The starting design is a 73-residue minibinder with four helices, modelled against the curved DNA-binding protein CbpA from Deinococcus, or possibly one domain of it.

Target sequence: MTYFQHITDTADLKAAYRQLCKQYHPDKGGSTQQMQAINNDYEAAMTRLLNAKPDEEYGEDKWYKSRAEEAEVEARVRAAVEKIAHLDGLDIEIVGAWVWVGGDTRTHKDALKAADYWFMGKRKMWAFKGKFSRGRSNTSMEELREKYGSEKVHTRSRSLKAV

Starting binder: MSYEDIFNDLLEQYYENQEPLEEFIAKFKELAGSDESVKRAIERAEEMLKEMGPDDPELEMEIIMIMRAFVSQ

This is the structural model for those sequences.
């Protein structure tokens, strides 16, 4: 089956994917095989739509530097949805590089944590972000640890030693 | 109990009770905010929270990441 054959816009593709995930959810009798077919068709459709974008949408002054970068980010977003799409009672929405999850998220808290989703207290929803805004100093746990990690190690060593 | 243990317990409550971010930060500050090893991270988190607009979920994630990086060793 071809689920997305007439879609010409990535936002419409993501909206259609959300509706198909709801329709073929295990609660509604969907199967893993049906969801895999939907996921495969989504990937093919996204590839087609990205290849149709004009080159001027990419560059050092743009959100995505290249078509390859956008494809990689969209693959991360799809993988994040795939990890949780089978769970009962979730309301999943894809907006740009965000995956937003509402519904019965308390029941699935541990699965969401394991899939690298974060609880967002202002919106009371869980979220995954495929690409952060360009910002050097505050996007990497490794960078944050390097900035402050040596102080933490010295404090730990000192507190373990007797005078 | 270590500050990492305190942080993880409070983070679990944050997830379980679906609390406002402000409440999570305030609880951690009350329990650990006088310790010099974590004080800078809490101060940074509070500054970012004051600058955060209503529609800045990326910054919300960064606040938790900064606090976690300080206690995760």
């Amino acid at each position: 089956m071809t689920y997305f054959q007439h879609i010409t816009d990535t936002a419409d593709l993501k909206a259609a994917y959300r509706q198909l995930c709801k329709q073929y959810h295990p609660d509604k009798g969907g199967s893993t095989q049906q969801m895999q077919a939907i996921n495969n068709d989504y990937e093919a459709a996204m590839t087609r739509l990205l290849n149709a974008k004009p080159d001027e949408e990419y560059g050092e002054d743009k959100w995505y530097k290249s078509r390859a970068e956008e494809a990689e980010v969209e693959a991360r977003v799809r993988a994040a949805v795939e990890k949780i799409a089978h769970l009962d009672g979730l309301d999943i929405e894809i907006v740009g590089a965000w995956v937003w999850v509402g519904g019965d998220t308390r029941t699935h808290k541990d699965a969401l944590k394991a899939a690298d989703y974060w609880f967002m207290g202002k919106r009371k929803m869980w979220a995954f972000k495929g690409k952060f805004s360009r910002g050097r100093s505050n996007t990497s746990m490794e960078e944050l640890r390097e900035k402050y990690g040596s102080e933490k190690v010295h404090t730990r060593s000192r507190s373990l030693k007797a005078v | 109990m270590s500050y990492e243990d305190i942080f993880n317990d409070l983070l679990e409550q944050y997830y379980e009770n679906q609390e406002p971010l402000e409440e999570f930060i305030a609880k951690f500050k009350e329990l650990a905010g006088s310790d010099e090893s974590v004080k800078r991270a809490i101060e940074r988190a509070e500054e970012m929270l004051k600058e955060m607009g209503p529609d800045d979920p990326e910054l919300e994630m960064e606040i938790i990441m900064i606090m976690r990086a300080f206690v995760s060793q």

The binder's fourth helix lies across an aromatic patch formed by the target's Trp98, Trp100, Trp118 and Phe132. Its first helix meets the target's Phe119, Lys109 and Lys113, while acidic binder side chains pair with Lys122 and Arg123 in a target loop. Throughout, residues numbered up to 73 are the binder's, and higher numbers are the target's.

All structures and outcomes here are computed predictions, and real binding may differ. Each round makes one mutation in the reference, the best design up to that point.

Problem 1. How does the starting design respond to Arg40 to Tyr, in helix 3?

Solution. It ranks far lower. Arg40 forms a salt bridge with the target's Glu151, which a neutral tyrosine cannot replace. The variant has no reliable placement on the target, so the lost charge pair is only a possible cause.

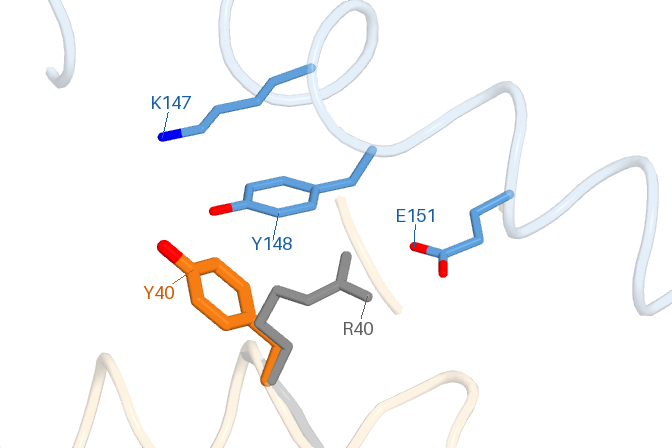
Arg40 to Tyr, overlaid on the earlier pose near Lys147, Tyr148 and Glu151, with the old side chain gray, the new one orange and target residues blue. The close-ups each come from a single predicted structure, whose polar contacts are dashed; only those that persist from model to model count as bonds in the text.

Problem 2. What follows from Arg68 to Gln, in helix 4?

Solution. The variant comes out behind in the prediction. Arginine's long side chain rests against the target's Trp118 and Met141, and with glutamine the complex becomes uncertain. A shorter, neutral residue may cover the tryptophan less well.

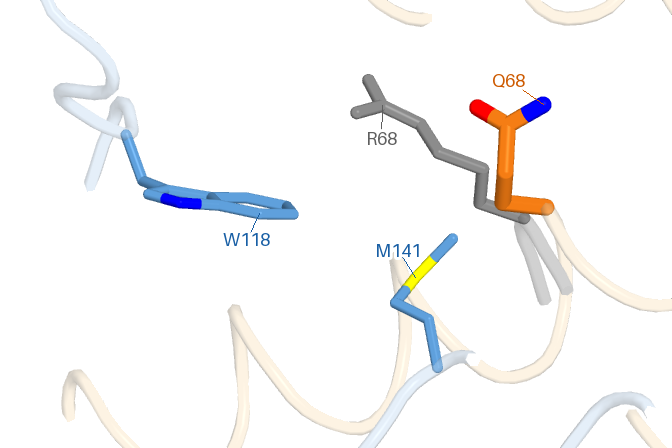
Arg68 to Gln, overlaid on the earlier pose beside Trp118 and Met141.

Problem 3. In helix 2, what is the effect of Leu21 to Val?

Solution. Predicted affinity is higher, and Val21 is carried forward in the new reference. Leucine only grazes the target's Gly121, valine makes no consistent contact, and Arg68 loses touch with Met141. These contacts do not explain the gain.

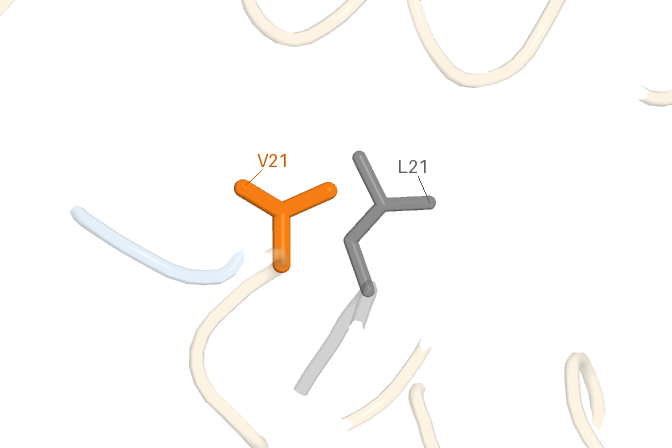
Leu21 to Val, with no target residue near enough to be drawn.

Problem 4. How does Glu16 to Lys, in helix 1, compare with the reference?

Solution. It ranks worse. Glu16 forms salt bridges with the target's Arg106 and Lys109, and its backbone hydrogen-bonds to Arg106. Lysine hardly meets either residue, probably because like charges repel. The binder repositions, gaining a hydrogen bond from Gln18 to Arg106 and contact between Arg40 and Tyr148, which apparently do not compensate.

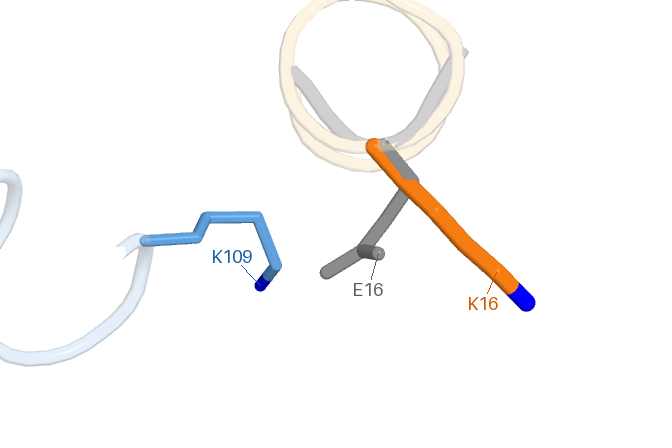
Glu16 to Lys beside Lys109, with the old binder overlaid on the new pose.

Problem 5. What does Pro57 to Leu do, near the start of helix 4?

Solution. The design ranks lower. Proline sits against the target's Trp98, Trp100 and Arg123; leucine keeps the last two but trades Trp98 for Lys122. Elsewhere, Tyr15 leaves Lys113 and gains hydrogen bonds to Thr105 and the Arg106 backbone. Proline's compact ring may simply fit the tryptophan pair better.

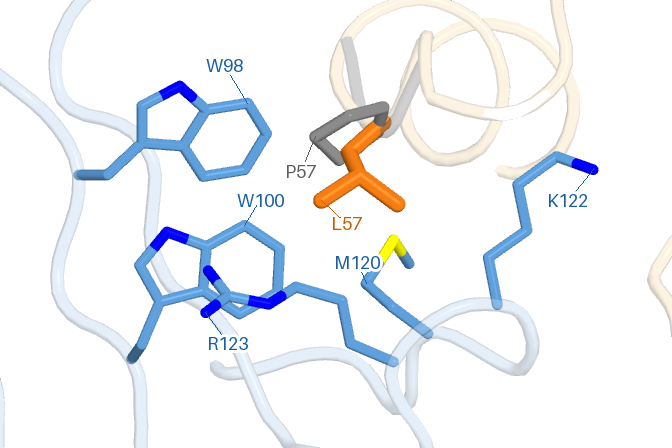
Pro57 to Leu among Trp98, Trp100, Lys122 and Arg123.

Problem 6. Where does Tyr14 to Asn, in helix 1, leave the design?

Solution. It comes out behind in the prediction. Tyrosine lies against the target's Phe119 and Gly121 and hydrogen-bonds to their backbones, whereas the short asparagine scarcely reaches Phe119. As the binder resettles, Leu11 meets Trp118 and Tyr15 loses Lys113. Poorer coverage of Phe119 is a plausible cost.

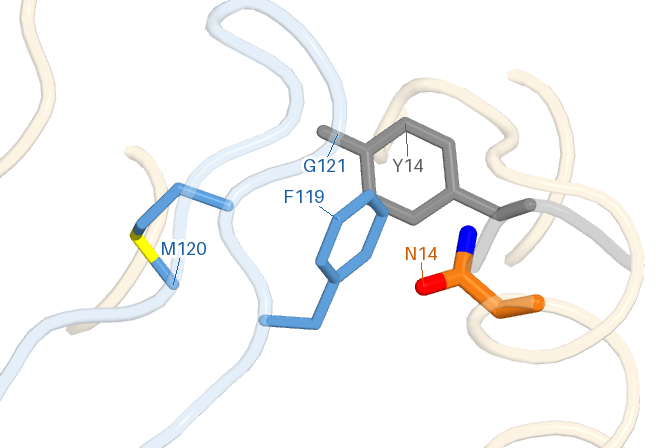
Tyr14 to Asn beside Phe119, Met120 and Gly121.

Problem 7. How does Leu59 to Glu, in helix 4, fare?

Solution. Predicted affinity is lower. Leucine has no lasting contact with the target, and glutamate adds a salt bridge to Arg136. However, the binder moves and Glu62 comes away from Phe132. An exposed charge pair, competing with water, may be worth less than the fit it disturbs.

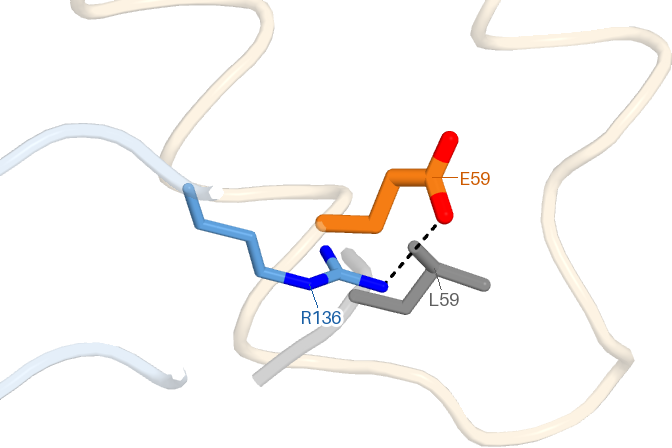
Leu59 to Glu beside Arg136.

Problem 8. What comes of Asp55 to Trp, in the loop before helix 4?

Solution. This variant ranks worse. Aspartate makes a salt bridge with the target's Arg123. Tryptophan instead spreads over Trp100, Lys122 and Arg123, so charge pairing seems more useful here than extra contact area.

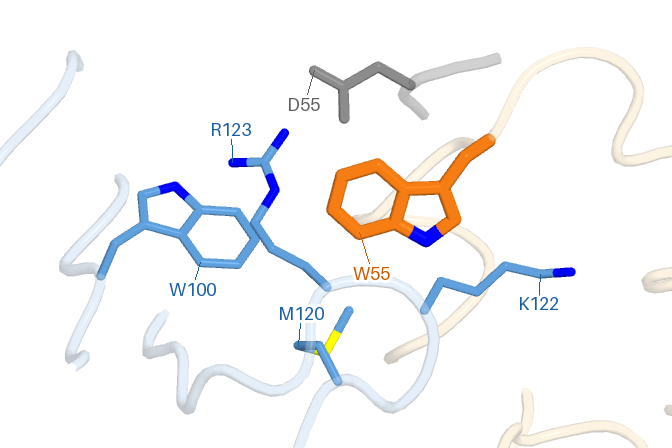
Asp55 to Trp near Trp100, Lys122 and Arg123.

Problem 9. What is the result of Glu60 to Arg, in helix 4?

Solution. The design falls far behind in the prediction. Glu60 nestles against the target's Met120 and Lys122 and hydrogen-bonds to the backbone of Gly121 and Lys122. The arginine variant cannot be placed with confidence. Its side chain cannot accept those hydrogen bonds and would bring positive charge to an already basic loop, either of which could explain the result.

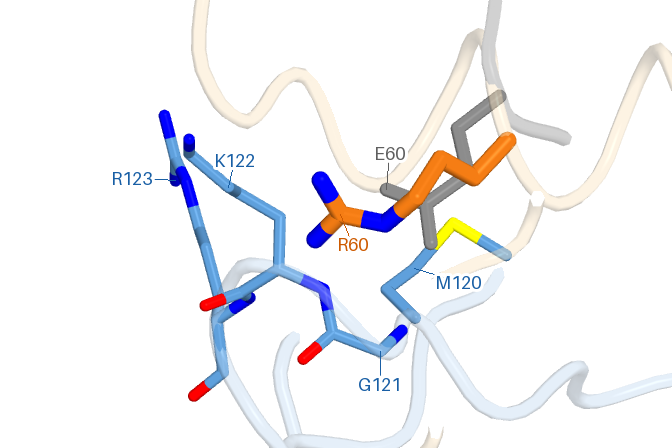
Glu60 to Arg, overlaid on the earlier pose by Met120, Gly121, Lys122 and Arg123.

Problem 10. Does Pro54 to Trp, in the loop before helix 4, change the ranking?

Solution. Yes, it ranks lower. Both side chains only brush the target's Lys122, so the larger one adds little. The binder sits differently and Met65 loses contact with Met141. Proline may help by holding the loop's shape, though the local contacts cannot settle this.

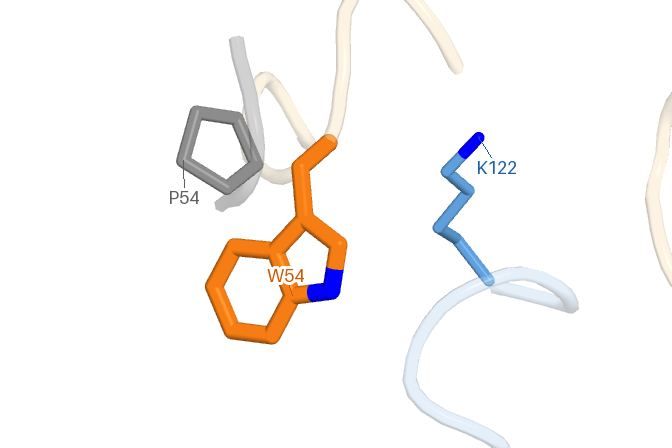
Pro54 to Trp near Lys122.

Problem 11. What happens with Met61 to Arg, in helix 4?

Solution. Predicted affinity is far lower. Methionine fills a hydrophobic pocket lined by the target's Trp98, Trp118, Met120, Ala127 and Phe132. With arginine, no dependable arrangement emerges, probably because burying a charge among these side chains is costly.

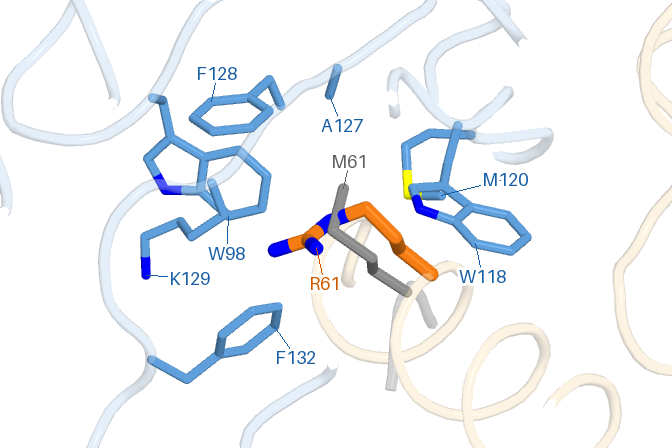
Met61 to Arg, overlaid on the earlier pose among Trp98, Trp118, Met120, Ala127 and Phe132.

Problem 12. Where does Tyr14 to Gln, in helix 1, leave the design?

Solution. It comes out ahead in the prediction, and the reference now carries Gln14 with Val21. Glutamine gives up tyrosine's backbone hydrogen bonds but stays against the target's Phe119. The binder adjusts, and Tyr15 exchanges Lys113 for hydrogen bonds to Thr105 and the Arg106 backbone.

Glutamine is one carbon longer than asparagine, which may let it cover Phe119 while allowing this adjustment. The Tyr15 bonds alone are no guarantee, since they also appear in round 5.

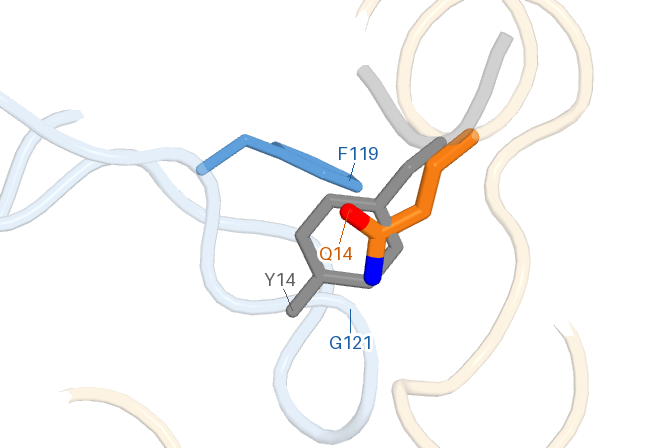
Tyr14 to Gln beside Phe119 and Gly121, with the old binder overlaid on the new pose.

Problem 13. What is the effect of Glu12 to Asp, in helix 1?

Solution. The ranking is essentially unchanged, and the reference keeps Glu12. The salt bridge switches from the target's Lys109 to Lys113, while Ala69 loses Leu144 and Phe70 loses Tyr148. With lysines on offer at both positions, either acid seems able to find a partner.

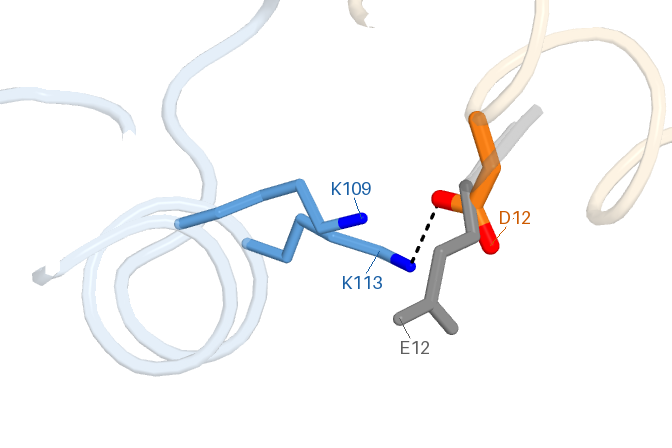
Glu12 to Asp beside Lys109 and Lys113.

Problem 14. How does Gln18 to Glu, in the loop after helix 1, compare?

Solution. It ranks worse. Glutamate retains glutamine's contact with the target's Phe119, reaches Lys124 and forms a salt bridge with Arg106. Arg40 also gains Tyr148, but Ile66 loses it, and Glu60 gives up both its packing and its hydrogen bond with Lys122. Those distant losses may outweigh the local gains.

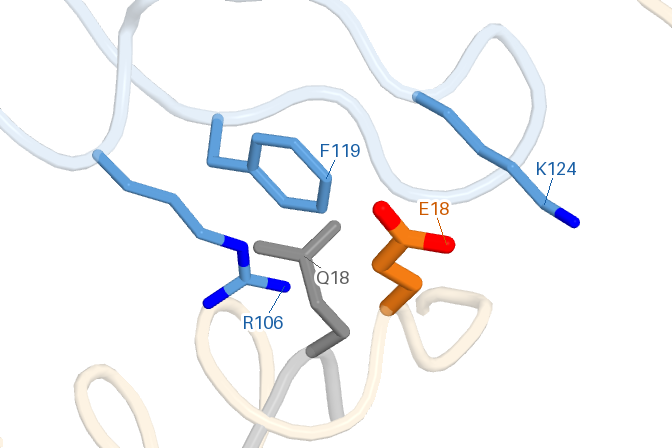
Gln18 to Glu among Arg106, Phe119 and Lys124.

Problem 15. What follows from Met61 to Phe, in helix 4?

Solution. Predicted affinity stays about level, so Met61 remains. Phenylalanine keeps contact with the target's Trp98, Trp118, Met120 and Lys129, but not Ala127 or Phe132. In the altered pose, Leu11 meets Trp118, and Glu58 trades Phe132 and Ser133 for a hydrogen bond to Trp98 and a salt bridge with Lys129. Taken with the arginine result, this suggests that the pocket is stricter about nonpolar character than about shape.

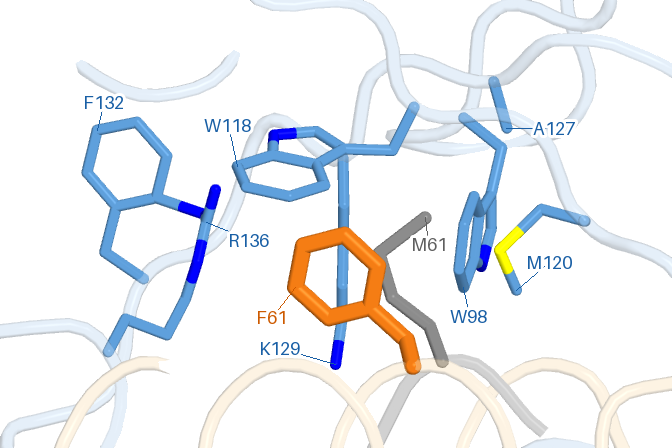
Met61 to Phe among Trp98, Trp118, Met120, Lys129 and Phe132.

Problem 16. How does Gln18 to Trp, in the loop after helix 1, compare?

Solution. The variant ranks lower. Tryptophan touches the target's Lys124 as well as Phe119, and Glu58 gains a salt bridge with Lys129, but Tyr15 loses its hydrogen bonds to Thr105 and Arg106. As with glutamate, added contact at position 18 seems to come at the expense of interactions elsewhere.

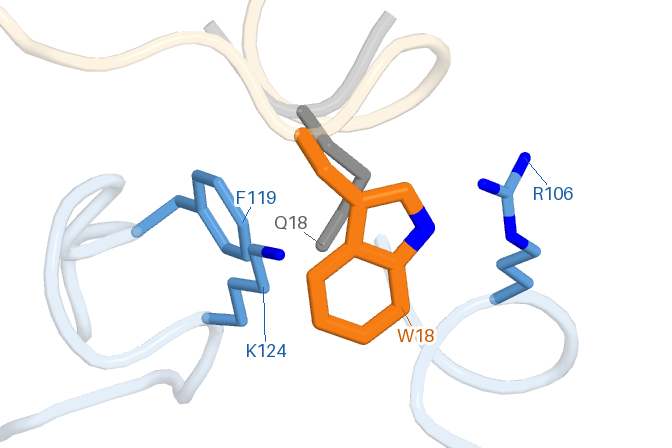
Gln18 to Trp among Arg106, Phe119 and Lys124.

Problem 17. What does Ile64 to Leu do, in helix 4?

Solution. The design ranks better, and Leu64 joins Gln14 and Val21 in the reference. Both isomers rest on the target's Trp118. With leucine, Phe7 also reaches Trp118 and Glu12 lies against Lys109, while Met61 loses Lys129 and Gln73 loses Arg145. Leucine branches farther from the backbone and suits helices better, which may improve the fit around the tryptophan.

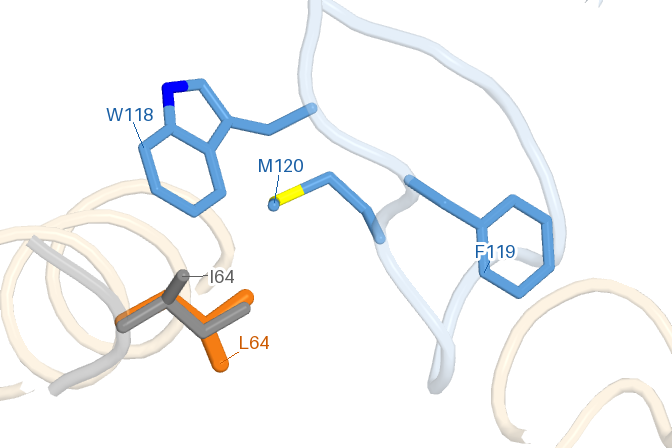
Ile64 to Leu beside Trp118, Phe119 and Met120.

Problem 18. What is the result of Arg44 to Glu, in helix 3?

Solution. It ranks about even with the reference and is not kept. Arginine only skims the target's Tyr148, while glutamate settles against it; Pro20 also gains Lys122, and Leu59 gains Arg136. The added contacts bring no clear benefit, and this peripheral position appears to tolerate either charge.

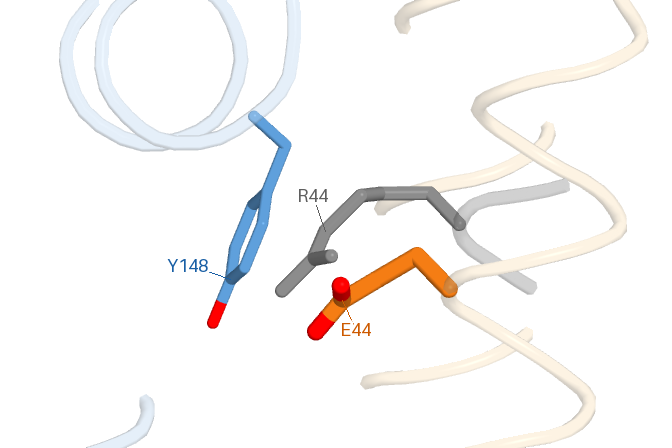
Arg44 to Glu beside Tyr148.

Problem 19. How does Leu64 to Ala, in helix 4, fare?

Solution. It ranks far worse. Leucine covers part of the target's Trp118, and with alanine the model finds no convincing way to seat the binder. A lone methyl group probably leaves a gap that isoleucine and leucine both fill.

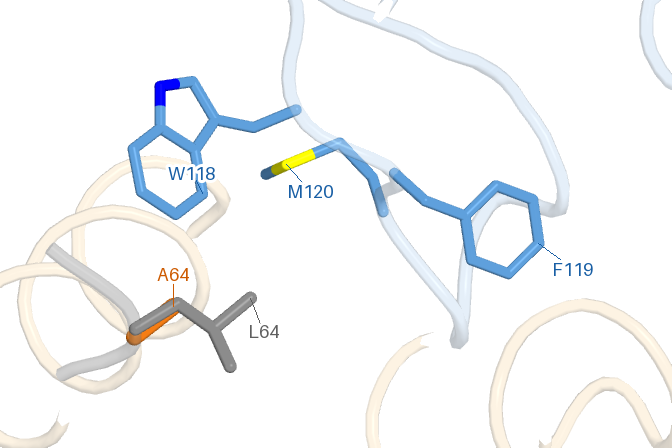
Leu64 to Ala, overlaid on the earlier pose beside Trp118, Phe119 and Met120.

The best design overall is the reference from round 17, combining Leu21 to Val, Tyr14 to Gln and Ile64 to Leu. It ranks far higher than the start, and its interface is predicted with confidence.

Final binder: MSYEDIFNDLLEQQYENQEPVEEFIAKFKELAGSDESVKRAIERAEEMLKEMGPDDPELEMEILMIMRAFVSQ

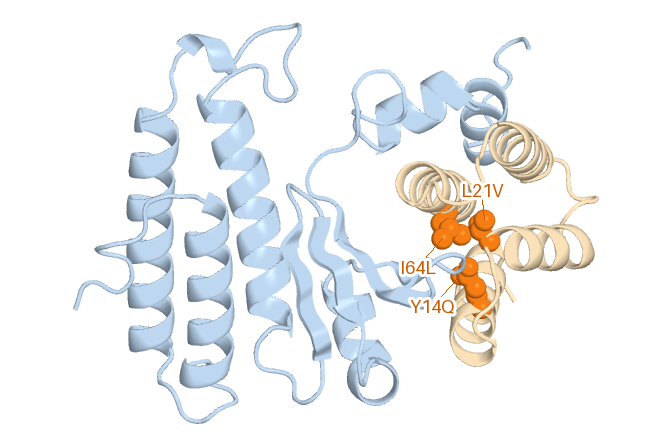
The whole final complex, with the target pale blue, the binder pale orange and side chains that differ from the start as orange spheres.

The predictions favor a hydrophobic center on the target's Trp98, Trp118, Met120 and Phe132. Binder position 61 needs a sizeable nonpolar side chain, methionine or phenylalanine, and position 64 does best with leucine. Phe7, Leu11, Met65 and Arg68 also gather around Trp118, and Pro57 suits the Trp98 and Trp100 pair.

Around this center, the predictions favor acids facing the target's basic residues: Glu60 at the Gly121 and Lys122 backbone, Asp55 at Arg123, Glu16 at Arg106 and Lys109, and either acid at position 12. Glutamine is the best of the residues tried at positions 14 and 18, both against Phe119, with Tyr15 bonding to Thr105 and Arg106. Valine is preferred to leucine at 21, and arginine to tyrosine at 40.

They disfavor positive charge at 16, 60 or 61, shortening to asparagine at 14, alanine at 64 or glutamine at 68, and tryptophan at loop positions 18, 54 or 55. New salt bridges from 18 or 59 are also best avoided, as both come with contacts lost elsewhere and lower predicted affinity.